# Reading the interface of a CheW-like domain

A cysteine sits among leucines and an isoleucine in the strands of our target, a CheW-like domain-containing protein from Entotheonella. What should a 74-residue minibinder place against this patch and its surroundings?

Target: MLLLPQRDVRTLESVLDIHTGHPPARGVGWLSYDHQEWPVYGMDAALNPVSDVPASQRICTLLILAEGYFGLLCSDITTVQGSAVEFRPLPPAMAKPNTPLSALALFRDRVGLVSTTMALAAHFHVNVATLTIT

Starting binder: NNEKYIALDMPNLLAFPVIRDLREQGFEVLAPEVENLSKDDDDDGKSQTLLITVYYKKPGGNKIKVKRVFLFIQ

This is the structural model for those sequences.
């Protein structure tokens, strides 16, 4: 699982609302929100961008950028209090340059990976000019 | 820390270095498994050992191969 600060999340949308006909580079499609179209992305188990909405993923999480949004696909979500999480450094095998990951997260008997909206935007190469309406 | 997090459920990303290495070798990677070998421990999870199991095969092949890797978190 992937942990993000809750303040980075604008809303949750259905993957059924994604327009997949002409996807953005590295993305699966576009989501209409607040009278604009926003790019939507997903990852496989190797952190690689996917070309299609995976059958198991039914939620599009709309993430906040300075002047817009982008979507991230997932199967389910839960809320976690930061005080209940123990953060650890990434193992060397996970700590590549330009990784979107910042830490391991330990919560009860679960282990997850930590990221941010900005790190994910860099990972997908979200085009700021595409999000900034001229 | 009073900050709230949202946990997104998606493919088990803890196996990603093993999956990447196998794909670079030309293998087709199947569903990975991650087992927490420390979950019966009373020490509130400060030190954990994970067993990562990745199933893989040659493209178009029938023979399933297995790679196991330990991840130690301290």

Every structure and binding effect here is computed, not measured.

That cysteine is the target's Cys74. The binder's first strand runs past it, hydrogen-bonding to the target's backbone, while its helix and later strands cover other, largely nonpolar surfaces. Each mutant is built on and compared with the baseline, the best design so far. Replacements are always in the binder.

## The helix and the loops

Problem: F16L shrinks a helix residue lying against target Ala46, Leu47, Met94 and Leu101, and Q74S changes the terminal residue, bonded to target Arg88. Does predicted binding go up, go down or stay flat?

Solution: Down. Ser74 keeps the backbone hydrogen bond, but Leu16 no longer reaches target Met94 or Leu101, suggesting that the ring's span matters.

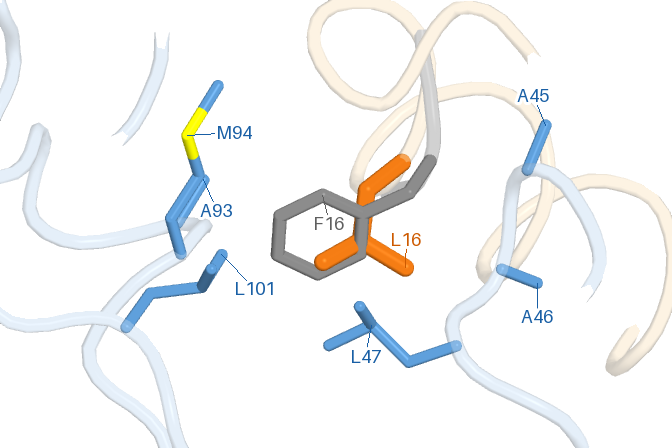
F16L near target Leu47, Met94 and Leu101, with the old side chain gray, the new one orange and target residues blue. Throughout, dashed lines are the polar contacts of just the one model drawn; a bond that most other predictions lack is treated as absent in the text.

Problem: E3G removes a loop glutamate paired with target Arg7, and I19T alters a helix contact with target Ala45 and Ala46. Is the expected effect on affinity positive, negative or null?

Solution: About null, so the baseline stays. Gly3 keeps its backbone bond and Thr19 still meets both alanines. The lost salt bridge seems dispensable.

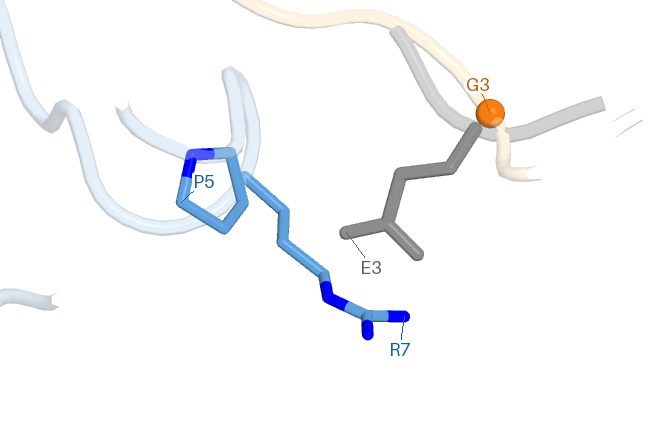
E3G beside target Pro5 and Arg7.

Problem: M10I changes a loop residue touching target Leu2 and Leu72, and D44P changes one grazing target Glu86. Is the modelled effect enhancing, neutral or detrimental?

Solution: Enhancing, and both are carried forward. Ile10 meets target Leu2, Met43 and Cys74, while Pro44 finds no lasting partner. The branched side chain may fit better, or proline may stiffen its loop.

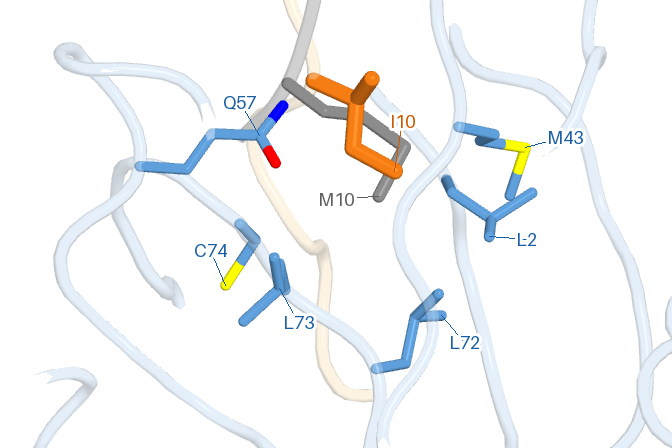
M10I among target Leu2, Met43, Leu72 and Cys74.

Problem: L13Y and L14M replace helix leucines, the first touching target Leu2, Ala45, Leu47 and Leu113, the second target Val111 and Leu113. Is predicted binding up, down or flat?

Solution: Far down, with no reliable placement of the binder. Tyrosine may be too bulky and polar here, though methionine could share the blame.

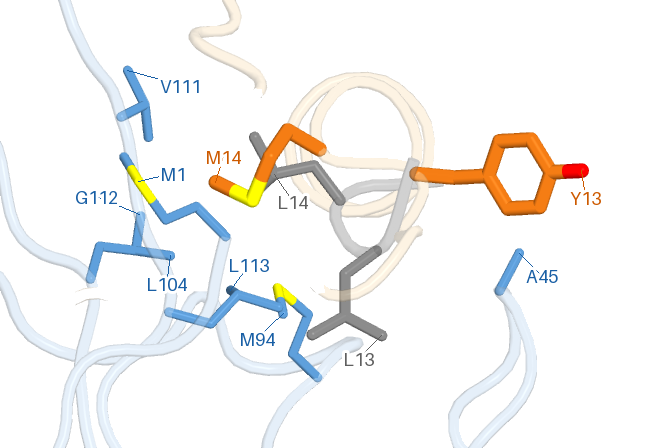
L13Y and L14M near target Ala45, Val111 and Leu113.

Problem: P17A replaces a helix proline resting on target Ala93 and Met94, and R20N removes a positive charge near target Lys96. Is the computed effect on affinity positive, negative or null?

Solution: Positive, and both join the baseline. Ala17 retains target Ala93, and Asn20 hydrogen-bonds to the backbone of target Ala46. Less repulsion, the new bond or a more regular helix could each contribute.

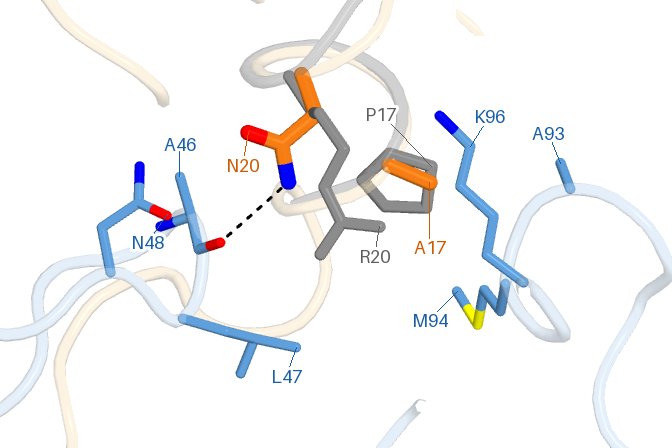
P17A and R20N near target Ala46, Ala93, Met94 and Lys96.

## The strands and their neighbors

Problem: I6V trims a first-strand residue against target Leu4, Val9 and Ile77. G45P replaces a loop glycine skimming target Glu86, Leu106 and Arg108, and T53S changes a third-strand residue without a steady partner. Would you predict an enhancing, neutral or detrimental effect?

Solution: Enhancing in the model, and all three are kept. Val6 adds target Gln6, Pro45 settles on target Leu106 and Phe107, and binder Pro44 now reaches target Ala84 and Val85. Ser53 stays out of contact. A better-seated loop is plausible, but no replacement is isolated.

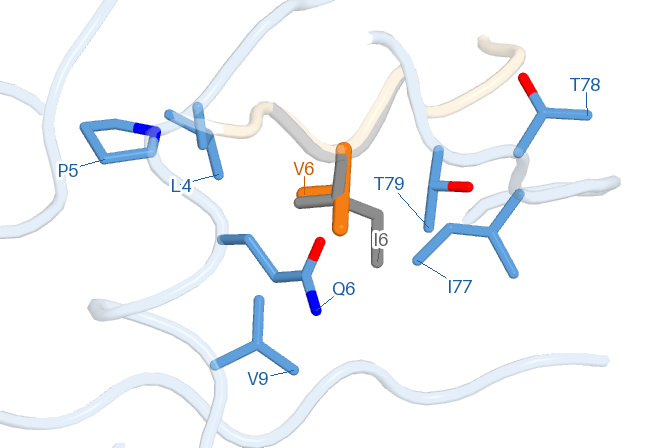
I6V among target Leu4, Gln6, Val9 and Ile77.

Problem: L8F enlarges a first-strand residue among target Leu4, Leu72, Cys74 and Ile77. P44D removes the proline lying on target Ala84, Val85 and Glu86. Does modelled binding rise, fall or hold?

Solution: It falls. Phe8 adds target Leu2 and Thr61, but Asp44 disengages and binder Val6, Ala7 and Ile10 lose some packing. The ring may crowd its neighbors, or the loop may miss its proline.

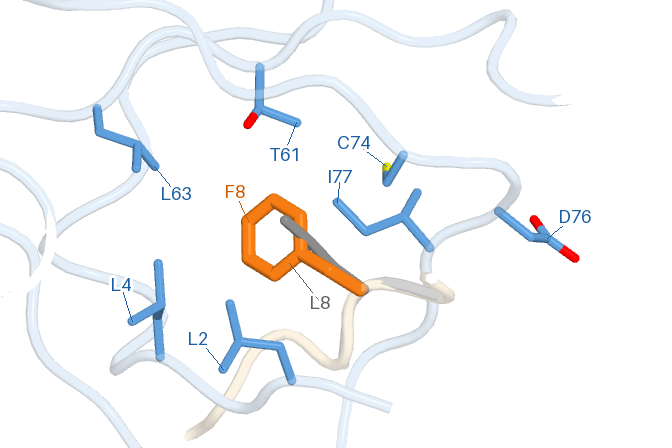
L8F among target Leu2, Leu4, Thr61 and Cys74.

Problem: P45A replaces the proline on target Leu106 and Phe107. I73K puts a charge where the fourth strand meets target Arg88, Leu104, Leu106 and Val111. Is the predicted effect positive, negative or null?

Solution: Strongly negative. Ala45 loses steady contact, and Lys73 touches only target Leu106 and Asp109. Lysine probably suits this greasy patch poorly, and the released loop may add to the cost.

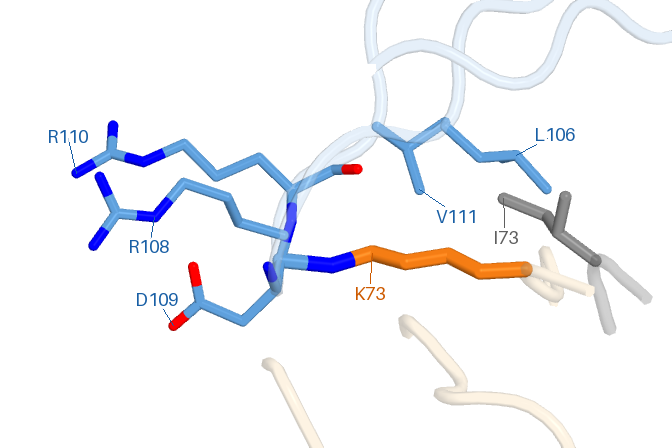
I73K near target Leu106, Asp109 and Val111, with the old binder laid onto the new pose.

Problem: E3D shortens the partner of target Arg7, and A7G removes a first-strand methyl group touching target Leu3 and Phe107. Is the expected effect enhancing, neutral or detrimental?

Solution: Roughly neutral, and neither is kept. The salt bridge and methyl packing disappear, but backbone bonds to target Gly82 and Thr78 persist and apparently suffice.

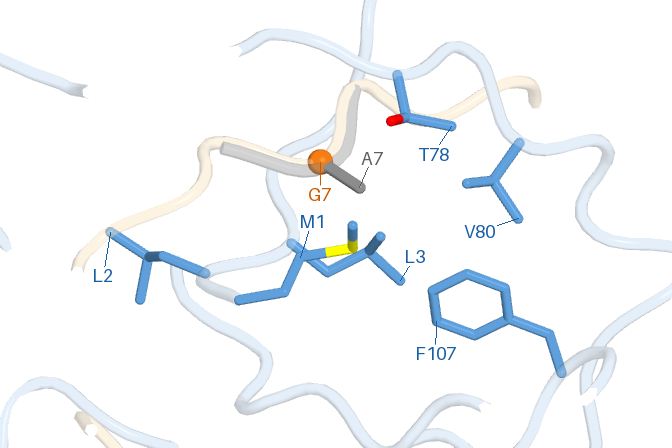
A7G near target Leu3, Thr78 and Phe107.

Problem: K4E reverses a first-strand charge beside target Gln6 and Gln81, E24L removes the helix's salt bridge to target Lys96, and I73K again replaces the isoleucine on the patch around target Leu104. Is computed binding up, down or flat?

Solution: Sharply down, and no trustworthy pose remains to explain why. Lys73 is a suspect because both mutants carrying it fare badly, though it never appears alone.

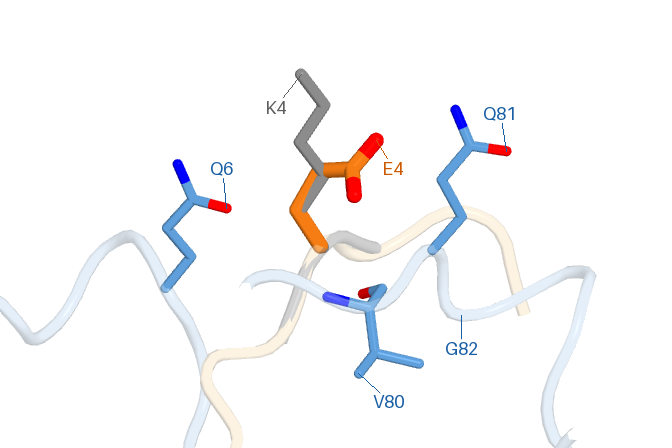
K4E beside target Gln6 and Gln81.

Problem: A17I enlarges the helix residue on target Ala93, and L50F enlarges the third-strand residue on target Val111. Is the modelled effect on affinity positive, negative or null?

Solution: Negative, by a wide margin. Ile17 adds target Met94 and Phe50 keeps its partner, yet binder Ala7 and Ile10 lose target Phe107 and Cys74, respectively. Extra bulk may shift the binder out of its seat.

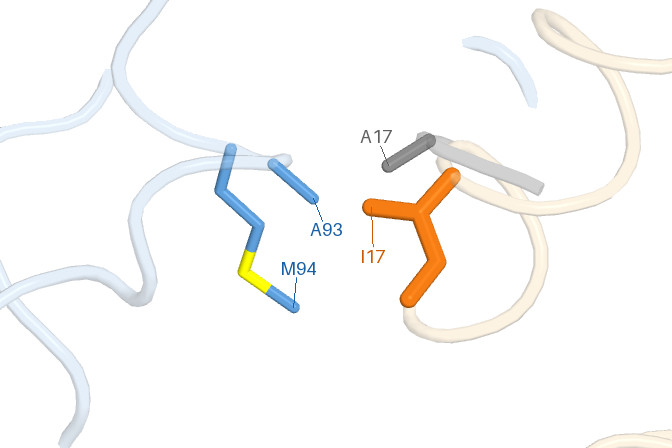
A17I beside target Ala93 and Met94.

Problem: N36G removes a second-strand side chain bonded to the backbone of target Asp109. L71A trims a fourth-strand leucine that just brushes target Pro91 and Met94. Is the predicted effect enhancing, neutral or detrimental?

Solution: Severely detrimental, leaving the binding arrangement uncertain. Such modest contacts hardly explain this; perhaps the replacements weaken the binder's own fold.

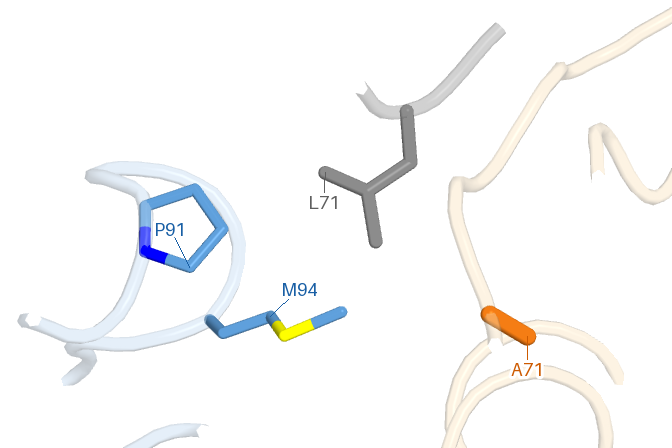
L71A near target Pro91 and Met94, with the mutant laid onto the earlier design's pose.

Problem: Y5L removes a first-strand ring touching target Leu3, Leu4, Pro5, Gly82 and Phe87, while L71P replaces that same leucine near target Pro91. Does expected binding go up, go down or stay flat?

Solution: Far down, again without a dependable pose. Losing the ring may cost packing, and proline, which lacks a backbone NH, may disrupt its strand.

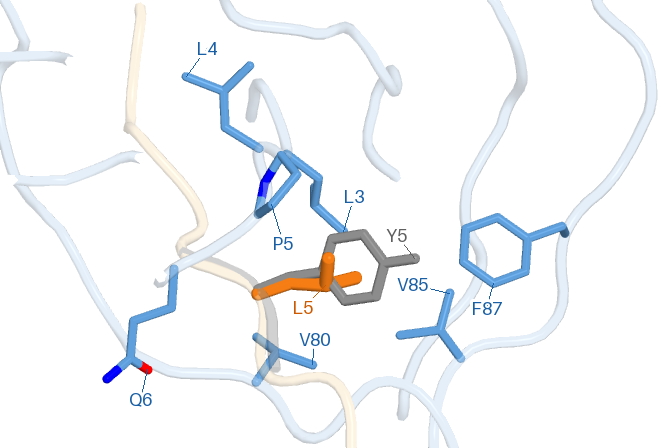
Y5L among target Leu3, Pro5 and Phe87.

## Across the helix, sheet and long loop

Problem: F16Q replaces the ring spanning target Ala46, Leu47, Met94, Leu101 and Leu113. R23Y changes a helix residue lightly touching target Asp44, Ala46 and Asn48, and L50Y changes the leucine on target Val111. Is the computed effect positive, negative or null?

Solution: Very negative. Gln16 loses target Leu101 and Leu113, Tyr23 stays peripheral, and Tyr50 adds a hydrogen bond to the backbone of target Val111. Lost nonpolar coverage would echo F16L, while excess bulk would echo L50F.

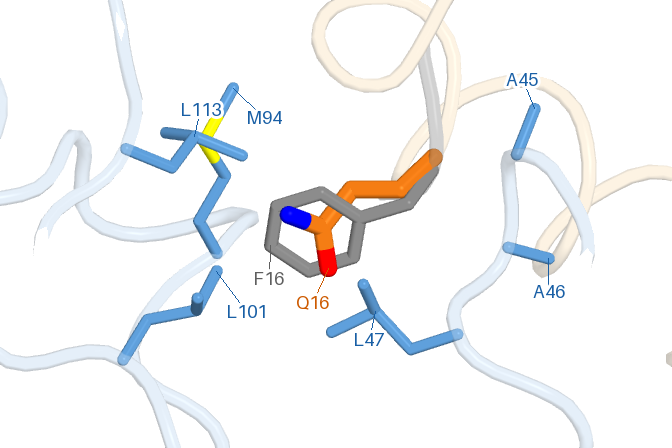
F16Q among target Leu47, Met94, Leu101 and Leu113.

Problem: V6I restores isoleucine against target Leu4, Gln6, Val9 and Ile77. P45D replaces the proline on target Leu106 and Phe107, and K46D changes a residue whose backbone bonds to target Arg88. Is the modelled effect enhancing, neutral or detrimental?

Solution: Detrimental. Ile6 loses side-chain contact with target Leu4, binder Pro44 and Asp45 disengage, and Asp46 sits near target Glu86. Like charges may help push the loop away.

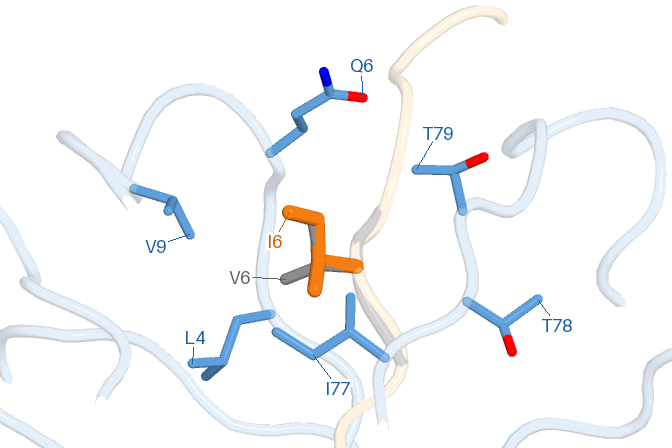
V6I among target Leu4, Gln6, Val9 and Ile77.

Problem: A17L enlarges the alanine on target Ala93, N20Q lengthens the side chain bonded to target Ala46, and P45A removes the proline on target Leu106 and Phe107. Is predicted binding up, down or flat?

Solution: Steeply down. Leu17 adds target Met94 and Gln20 keeps its bond, but Ala45 merely grazes target Glu86 and Arg88. Helix crowding and a looser loop both fit the earlier results.

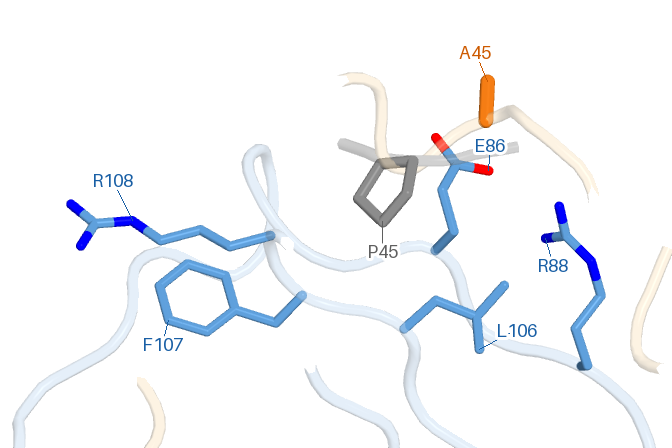
P45A near target Glu86, Arg88, Leu106 and Phe107.

## The whole interface

The best design carries I6V, M10I, P17A, R20N, D44P, G45P and T53S. It is predicted to bind far better than the start, with a confidently modelled interface.

Final binder: NNEKYVALDIPNLLAFAVINDLREQGFEVLAPEVENLSKDDDDPPKSQTLLISVYYKKPGGNKIKVKRVFLFIQ

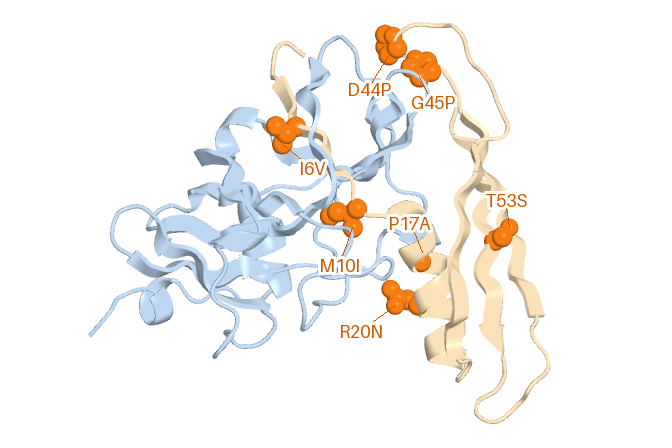
The final complex, with the target pale blue, the binder pale orange and side chains that differ from the start as orange spheres.

So what does this target want? Replacements always come in groups here, so each preference is an inference. The predictions favor a first strand that pairs with the target's backbone and presents Tyr5, Val6 and Leu8, followed by Ile10 beside target Cys74. On the binder's helix, they favor leucines at 13 and 14, an aromatic ring at 16, a small residue at 17 and a neutral hydrogen-bond donor at 20. They also favor loop prolines at 44 and 45, aliphatic side chains at 50 and 73 against target Val111, and retaining binder Asn36 and Leu71.

Binder positions 3, 7 and 19 appear to tolerate smaller residues. The predictions argue against added bulk at 8, 13, 17 or 50, a charge at 73, and acidic residues in the loop facing target Glu86.